# Editing a nanobody against a bacterial STAS domain protein

The target was a bacterial STAS domain-containing protein, and the sequence used may cover only one domain of it. Its binding site was largely helical, with hydrophobic side chains set among polar and charged ones.

Target sequence: MSGPGATRTRPLPATRGDDVDNRTVRTREAGEGTSVVYITGYLNSLLGEEVAQVVHEVLDTGRPRVVLNFEGTRLINSIGISFIIGIVERMTERDGTLAFCSLNRINQELFRLTGVSRHIRAFDSEEEALAFFARSS

Starting nanobody, numbered sequentially along the chain like the target: EVQLVESGGGLVQAGGSLRLSCAASGFIFELNIMGWYRQAPGKQRVVVASIDFLGITDYANSVKGRFTISRDNAKNTVYLQMNSLKPEDTAVYYCARLSYTPRGRQFSWGQGTQVTVSS

Predicted structure:
């Protein structure tokens, strides 16, 4: 009887090989229950879903503090904004603390126009966002 | 807790008008996409109108030019002005909030308000 443990090689999906816009989501723990989420690429429905999933996983660690770092984010479309709004709502529901950092000029204006900036502070740098969390109780 | 409370339904003669209101709480109203849906007896619930966080609206073809969705972010309220009502508009009307979660789009619904249009 063949045992379990045989590994099937799957073909690589074409979309994985087509990641020409360098789309990634990475996280880093910054101490004291603070996580930084780095968002690289075009923030559309695909990347937005990935960011939302990563934040969901981070929030499962208790009373999290989250910084979304947009340094690698070139553009954000309307669906991407909708995912960011969903993250804002979830952080509020969990009594978490959320900050943004490193938005380019175009994305800063987008967040101003949509009203997101009235609810979430954005900082020029990650260091400033982390200092804000250290100052807040 | 998300709460959506519709009001303003009732009985009206064909050609008449009604204004529905939906009072919302438990979420950041100004950032959310809001909508009106309706369900006639024995039929599926279908979209009537939507309005997003920029105030951009969309309408089902059957109500374009007769119905107007609007929102008042200061009062956490979304409205549906219904003009030139027809018997075919008879349905329970539901306020809806659309949110995006890791599992995709999710709706929160009110209890509904009955609109009956007599000929």
């Amino acid at each position: 009887m063949s045992g379990p443990g045989a590994t099937r090689t799957r073909p690589l999906p074409a979309t994985r090989g087509d990641d020409v816009d360098n789309r990634t989501v990475r996280t880093r723990e910054a101490g004291e229950g603070t996580s930084v989420v780095y968002i690289t690429g075009y923030l559309n429905s695909l990347l937005g879903e990935e960011v939302a999933q990563v934040v969901h996983e981070v929030l499962d660690t208790g009373r999290p503090r989250v910084v979304l770092n947009f340094e690698g984010t070139r553009l954000i479309n309307s669906i991407g904004i909708s995912f960011i709004i969903g993250i804002v709502e979830r952080m509020t529901e969990r009594d978490g603390t959320l900050a943004f950092c490193s938005l380019n000029r175009i994305n800063q204006e987008l967040f101003r126009l949509t009203g997101v900036s009235r609810h979430i502070r954005a900082f020029d740098s990650e260091e400033e966002a982390l200092a804000f969390f250290a100052r807040s109780s | 807790e998300v709460q959506l409370v519709e009001s303003g339904g009732g009985l009206v003669q064909a050609g008449g008008s009604l204004r529905l209101s939906c009072a919302a709480s438990g979420f950041i109203f100004e950032l959310n996409i809001m909508g009106w849906y309706r369900q006639a007896p024995g039929k599926q619930r279908v979209v009537v109108a939507s309005i997003d966080f920029l105030g951009i609206t969309d309408y089902a073809n059957s109500v374009k030019g007769r119905f107007t969705i609007s929102r008042d972010n200061a009062k956490n309220t979304v409205y549906l002005q219904m003009n030139s009502l027809k018997p075919e508009d008879t349905a329970v009307y539901y306020c809806a909030r659309l949110s995006y979660t890791p599992r995709g789009r999710q709706f929160s619904w009110g209890q509904g308000t009955q609109v009956t249009v007599s000929s």

All structures and binding outcomes here came from computed models of the complex, not from measurements.

In the starting nanobody's first binding loop, CDR1, Ile28 and Asn32 met target Glu89, Glu30 paired with target Arg118, and Leu31 lay against target Ile85, Gly115, Val116 and His119. CDR2 placed Phe53 and Leu54 beside target Thr114. In CDR3, Arg97 formed a salt bridge with target Glu89, while Tyr100 and Pro102 rested on helical surfaces. Each mutant was built from the current lead, the best design up to that point, and compared with it.

## The charged residues facing CDR1

In silico, glutamine in place of Glu30 with tyrosine in place of Asn32 lowered affinity sharply. Glu30 had made a salt bridge to target Arg118 and a hydrogen bond to target His119, while Asn32 had hydrogen-bonded to target Glu89. The mutant could not be placed reliably, so lost charge and added bulk were only possible causes. The starting design remained the current lead.

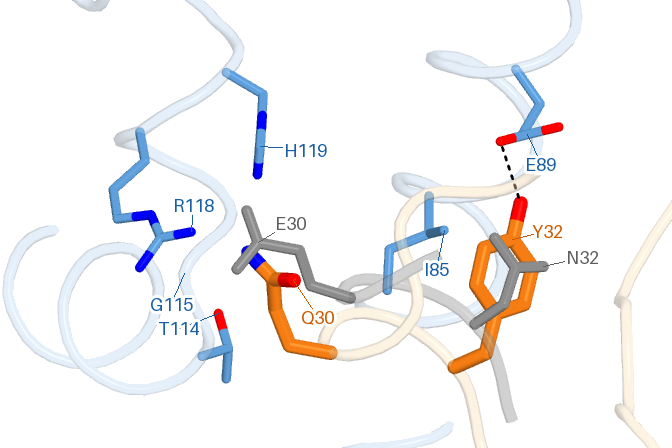
Glutamine in place of Glu30 and tyrosine in place of Asn32 near target Glu89, Arg118 and His119, with old side chains gray, new ones orange and target residues blue. Each close-up shows one of several predicted models, with close polar atoms joined by dashes; the discussion ignores those that don't recur across predictions.

## The helices under CDR2 and CDR3

The mutant with asparagine in place of Asp52 and tyrosine in place of Phe53 was predicted to associate more readily than the current lead. Position 52 had no stable contact in either form. Tyr53 preserved the ring's packing against target Ile81, Ile85 and Thr114, and added hydrogen bonds to target Ser82 and the backbone of target Ser78. Its hydroxyl probably suited the polar rim of this hydrophobic patch. Both edits were kept.

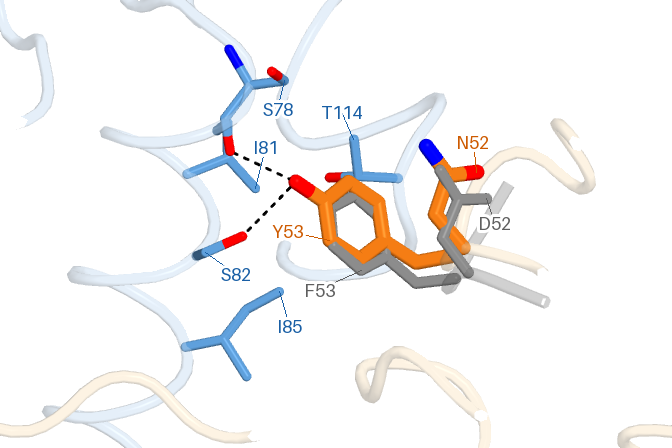
Tyrosine in place of Phe53 and asparagine in place of Asp52, with target Ser78, Ile81, Ser82, Ile85 and Thr114.

With glutamate in place of Asp58 and aspartate in place of Thr101, the nanobody was modelled as a superior binder. Position 58 made no lasting contact. Thr101 had grazed target Phe83, and Asp101 only brushed target Ala52 and Phe83, so the contacts did not explain the gain. Both edits were carried forward.

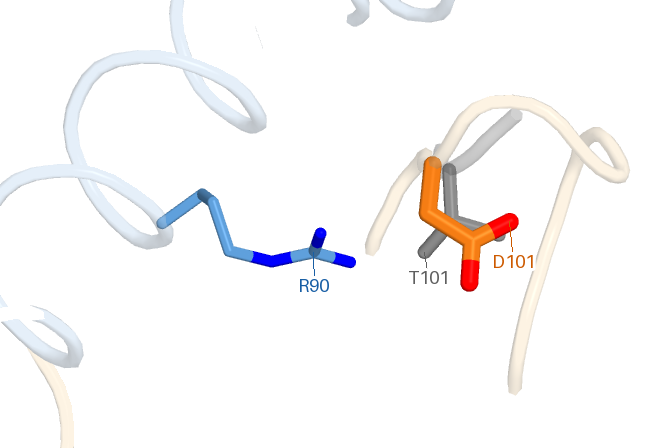
Aspartate in place of Thr101, with target Arg90.

## Across the binding face

Lysine in place of Ile28 and threonine in place of Tyr100 left the predicted hold far looser. Ile28 had leaned on target Glu89 and His119, bonding to the glutamate through its backbone, and Tyr100 had covered target Ile79, Ser82 and Phe83. No dependable arrangement emerged for the mutant, although a short threonine seemed unlikely to replace a broad ring. Neither edit was kept.

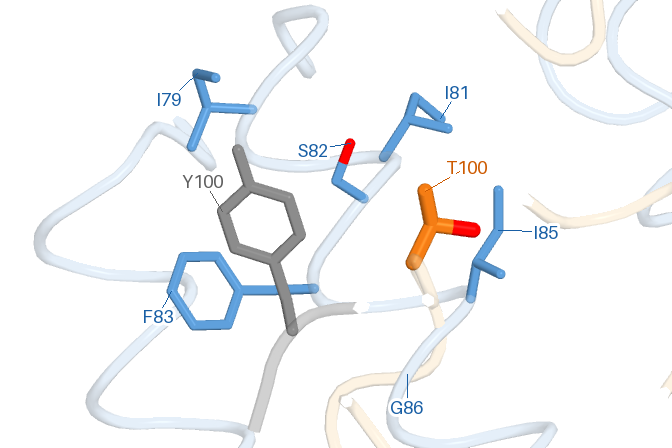
Threonine in place of Tyr100, overlaid on the earlier design's pose, with target Ile79, Ser82 and Phe83.

Isoleucine in place of Thr57, together with alanine in place of Pro102, raised the computed affinity. Position 57, in CDR2, had no steady partner before or after. Pro102 had packed against target Ala52, Gln53 and His56. Ala102 gave up the first of these but gained a backbone hydrogen bond to target Gln53. Removing proline frees a backbone amide and relaxes the chain, which may have allowed that bond. Both edits joined the current lead.

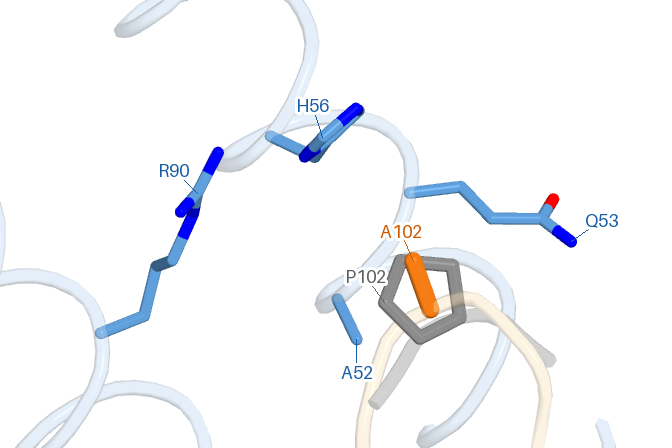
Alanine in place of Pro102, with target Ala52, Gln53 and His56.

A mutant carrying isoleucine in place of Leu54 and leucine in place of Tyr100 was expected to associate far less readily. Ile54 kept target Thr114 but lost target Leu113, and Leu100 no longer reached target Ile79. Elsewhere, Tyr53 lost its bond to target Ser78, while Ala102 lost its bond to target Gln53 and traded target His56 for target Ala52. Hydrophobic character alone apparently could not preserve the fit, and the edits were dropped.

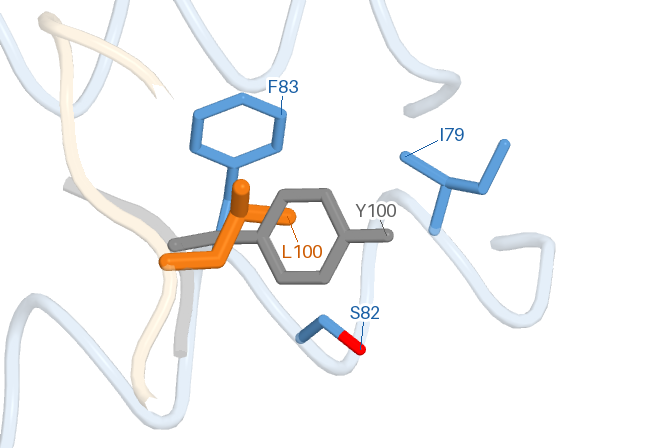
Leucine in place of Tyr100, with target Ile79, Ser82 and Phe83.

## CDR2 and the neighboring CDR3

With methionine in place of Tyr53 and phenylalanine in place of Asp101, the nanobody was predicted to be a roughly equivalent binder. Met53 lost the tyrosine's hydrogen bonds and its contact with target Ile81. Phe101, however, spread over target Ala52, His56, Leu59, Gly86, Ile87 and Arg90, whereas aspartate had hardly touched the target. A gain in one loop may have offset a loss in the other. The current lead was unchanged.

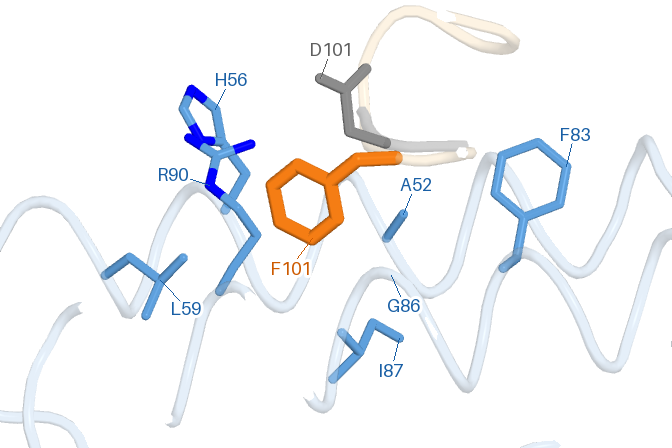
Phenylalanine in place of Asp101, with target Ala52, His56, Leu59, Ile87 and Arg90.

Aspartate in place of Asn52 and glutamate in place of Leu98 left the modelled hold about as it was. Neither position engaged the target consistently, before or after. Since this reversed the earlier edit at position 52, it suggested that Tyr53 had supplied most of that pair's benefit. Neither edit was adopted.

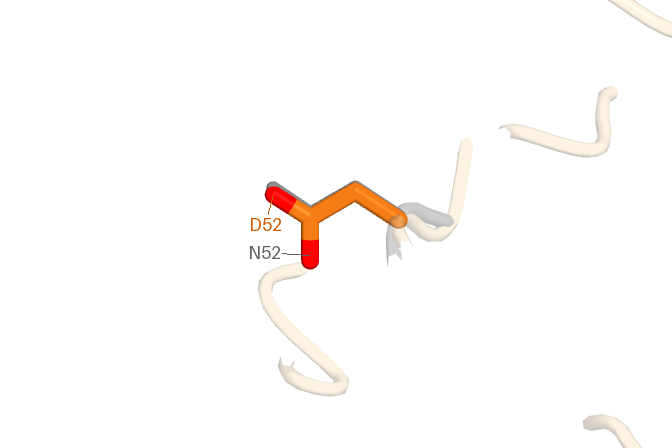
Aspartate in place of Asn52, with no target residue near enough to draw.

In silico, histidine in place of both Tyr53 and Leu54 lowered affinity. His53 retained the ring packing but not the hydrogen bonds to target Ser78 and Ser82, and His54 lost target Leu113. Histidine was probably too short at the first position and too polar at the second. The mutant was set aside.

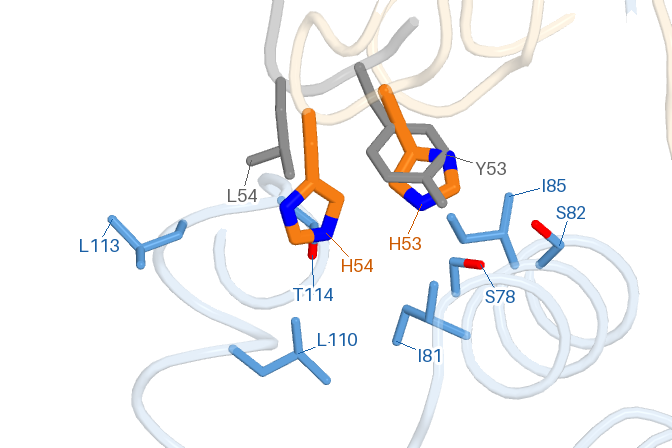
Histidine in place of Tyr53 and Leu54, with target Ser78, Ser82, Leu113 and Thr114.

With phenylalanine in place of Leu54 and glycine in place of Ala102, the nanobody was predicted to associate far less readily. Phe54 exchanged target Leu113 for target Ile81 and Leu110. Gly102 kept the backbone bond but no longer packed against target Gln53 and His56. The missing methyl group, a floppier loop or the bulkier ring could each have contributed. Both edits were discarded.

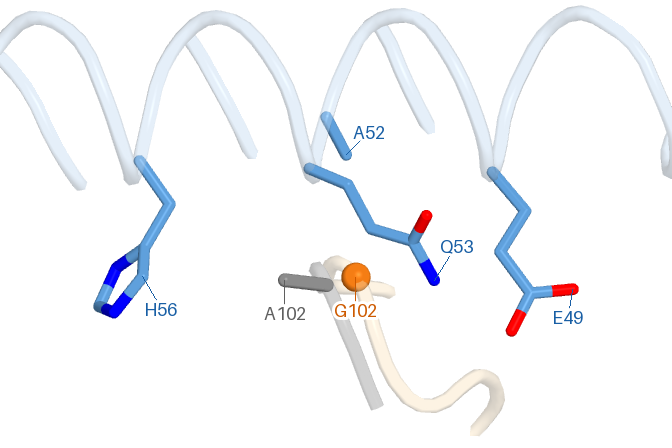
Glycine in place of Ala102, with target Glu49, Ala52, Gln53 and His56.

## Along the target helix from Ser78 to Glu89

Histidine in place of Ile28 and arginine in place of Asn32 made a markedly inferior binder in the prediction. Both original residues had hydrogen-bonded to target Glu89. Arginine can pair with glutamate, but the mutant's position was too uncertain to show any new contacts. The current lead stayed.

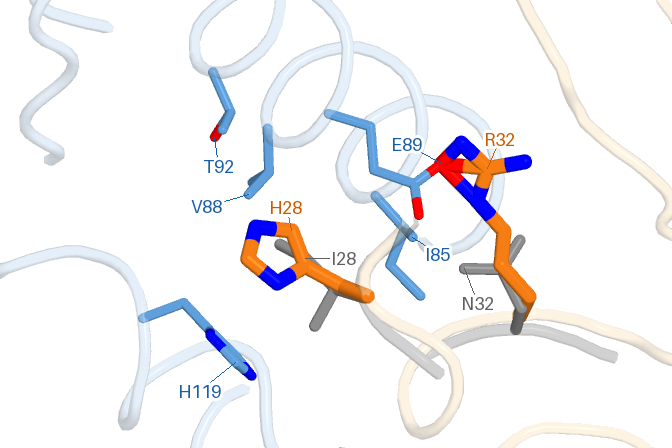
Histidine in place of Ile28 and arginine in place of Asn32, with target Ile85, Glu89 and His119.

Histidine in place of Asn32 and glutamate in place of Tyr53 loosened the computed hold. His32 touched target Glu89 without hydrogen-bonding to it. Glu53 lost target Ile81 and the bonds to the target serines, and its charge was probably ill suited to lying against target Ile85. Neither edit was retained.

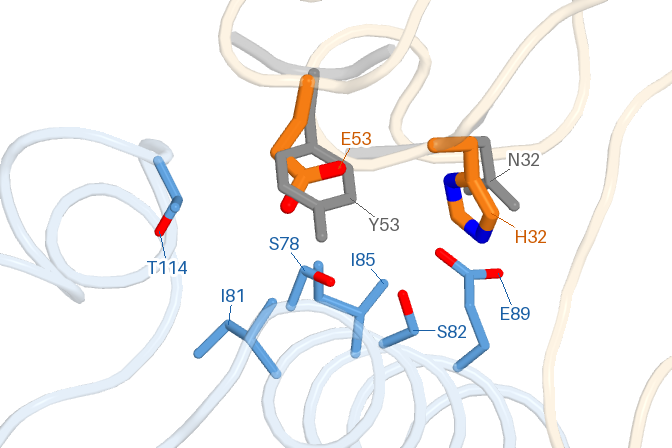
Glutamate in place of Tyr53 and histidine in place of Asn32, with target Ile81, Ser82, Ile85 and Glu89.

Proline in place of Tyr53 with glycine in place of Ala102 greatly reduced predicted affinity. Of the tyrosine's partners, Pro53 kept only target Thr114, and Gly102 again had its backbone bond without any packing. Both loops thus lost contact, a likely reason for the drop. The mutant went no further.

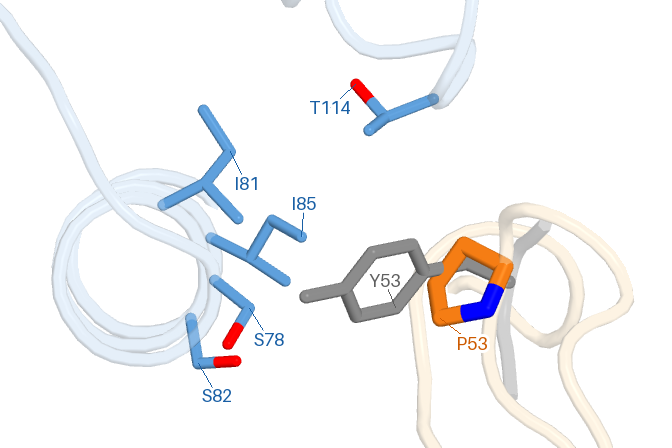
Proline in place of Tyr53, with target Ser78, Ile81, Ser82, Ile85 and Thr114.

The mutant with tyrosine in place of Asn32 and asparagine in place of Ala102 was expected to associate much less readily. Tyr32 still bonded to target Glu89 and added packing on target Ile85, while Asn102 bonded to target Gln53 and touched target Ala52 and His56. However, the unedited Ile28 lost its backbone bond and packing with target Glu89, suggesting that the larger side chains had disturbed CDR1's seating. The edits were not carried forward.

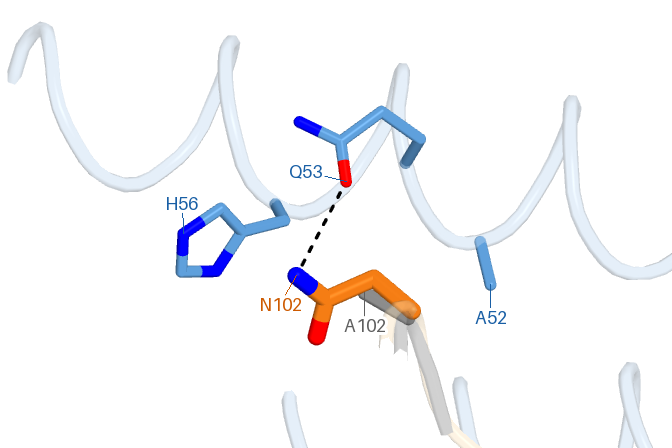
Asparagine in place of Ala102, with target Ala52, Gln53 and His56.

With arginine in place of Asn32 and asparagine in place of Tyr100, the nanobody was modelled as a far inferior binder. Arg32 reached target Ser82 and Ile85 and formed a salt bridge with target Glu89, but Arg97 lost its own bridge to that residue. Asn100 bonded to target Ser82 yet lost target Ile79, and Ala102 lost its bond to target Gln53. The new polar contacts apparently came at the expense of established ones, and the current lead stood.

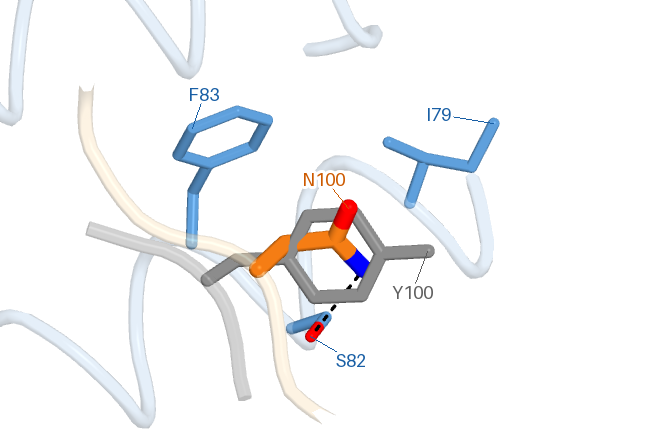
Asparagine in place of Tyr100, with target Ile79, Ser82 and Phe83.

## The whole interface

The best design carried Asn52, Tyr53, Ile57, Glu58, Asp101 and Ala102. It was predicted to bind far better than the start, with a confidently modelled interface.

Final sequence: EVQLVESGGGLVQAGGSLRLSCAASGFIFELNIMGWYRQAPGKQRVVVASINYLGIIEYANSVKGRFTISRDNAKNTVYLQMNSLKPEDTAVYYCARLSYDARGRQFSWGQGTQVTVSS

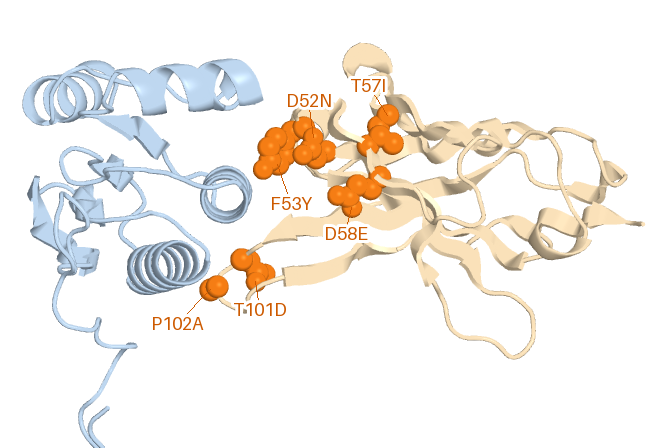
The final complex, with the target pale blue, the binder pale orange and side chains that differ from the start as orange spheres.

The predictions favored Ile28, a compact Asn32 and Arg97 around target Glu89, an acidic Glu30 facing target Arg118, and a hydrophobic Leu31 against target Ile85. In CDR2 they favored Tyr53, which combined ring packing with hydrogen bonds, and Leu54 against target Leu113 and Thr114. In CDR3 they favored an aromatic Tyr100 reaching target Ile79, and a small Ala102 offering both a methyl group and a backbone bond. Position 101 appeared to have room for a ring, though no net gain was shown.

The models disfavored mutants with larger residues at position 32, smaller ones at 100, glycine at 102, or replacements for Ile28 or Leu54. Because the edits came in pairs, these preferences remained inferences. Across the site, the predictions favored adding contacts only where the existing ones largely survived.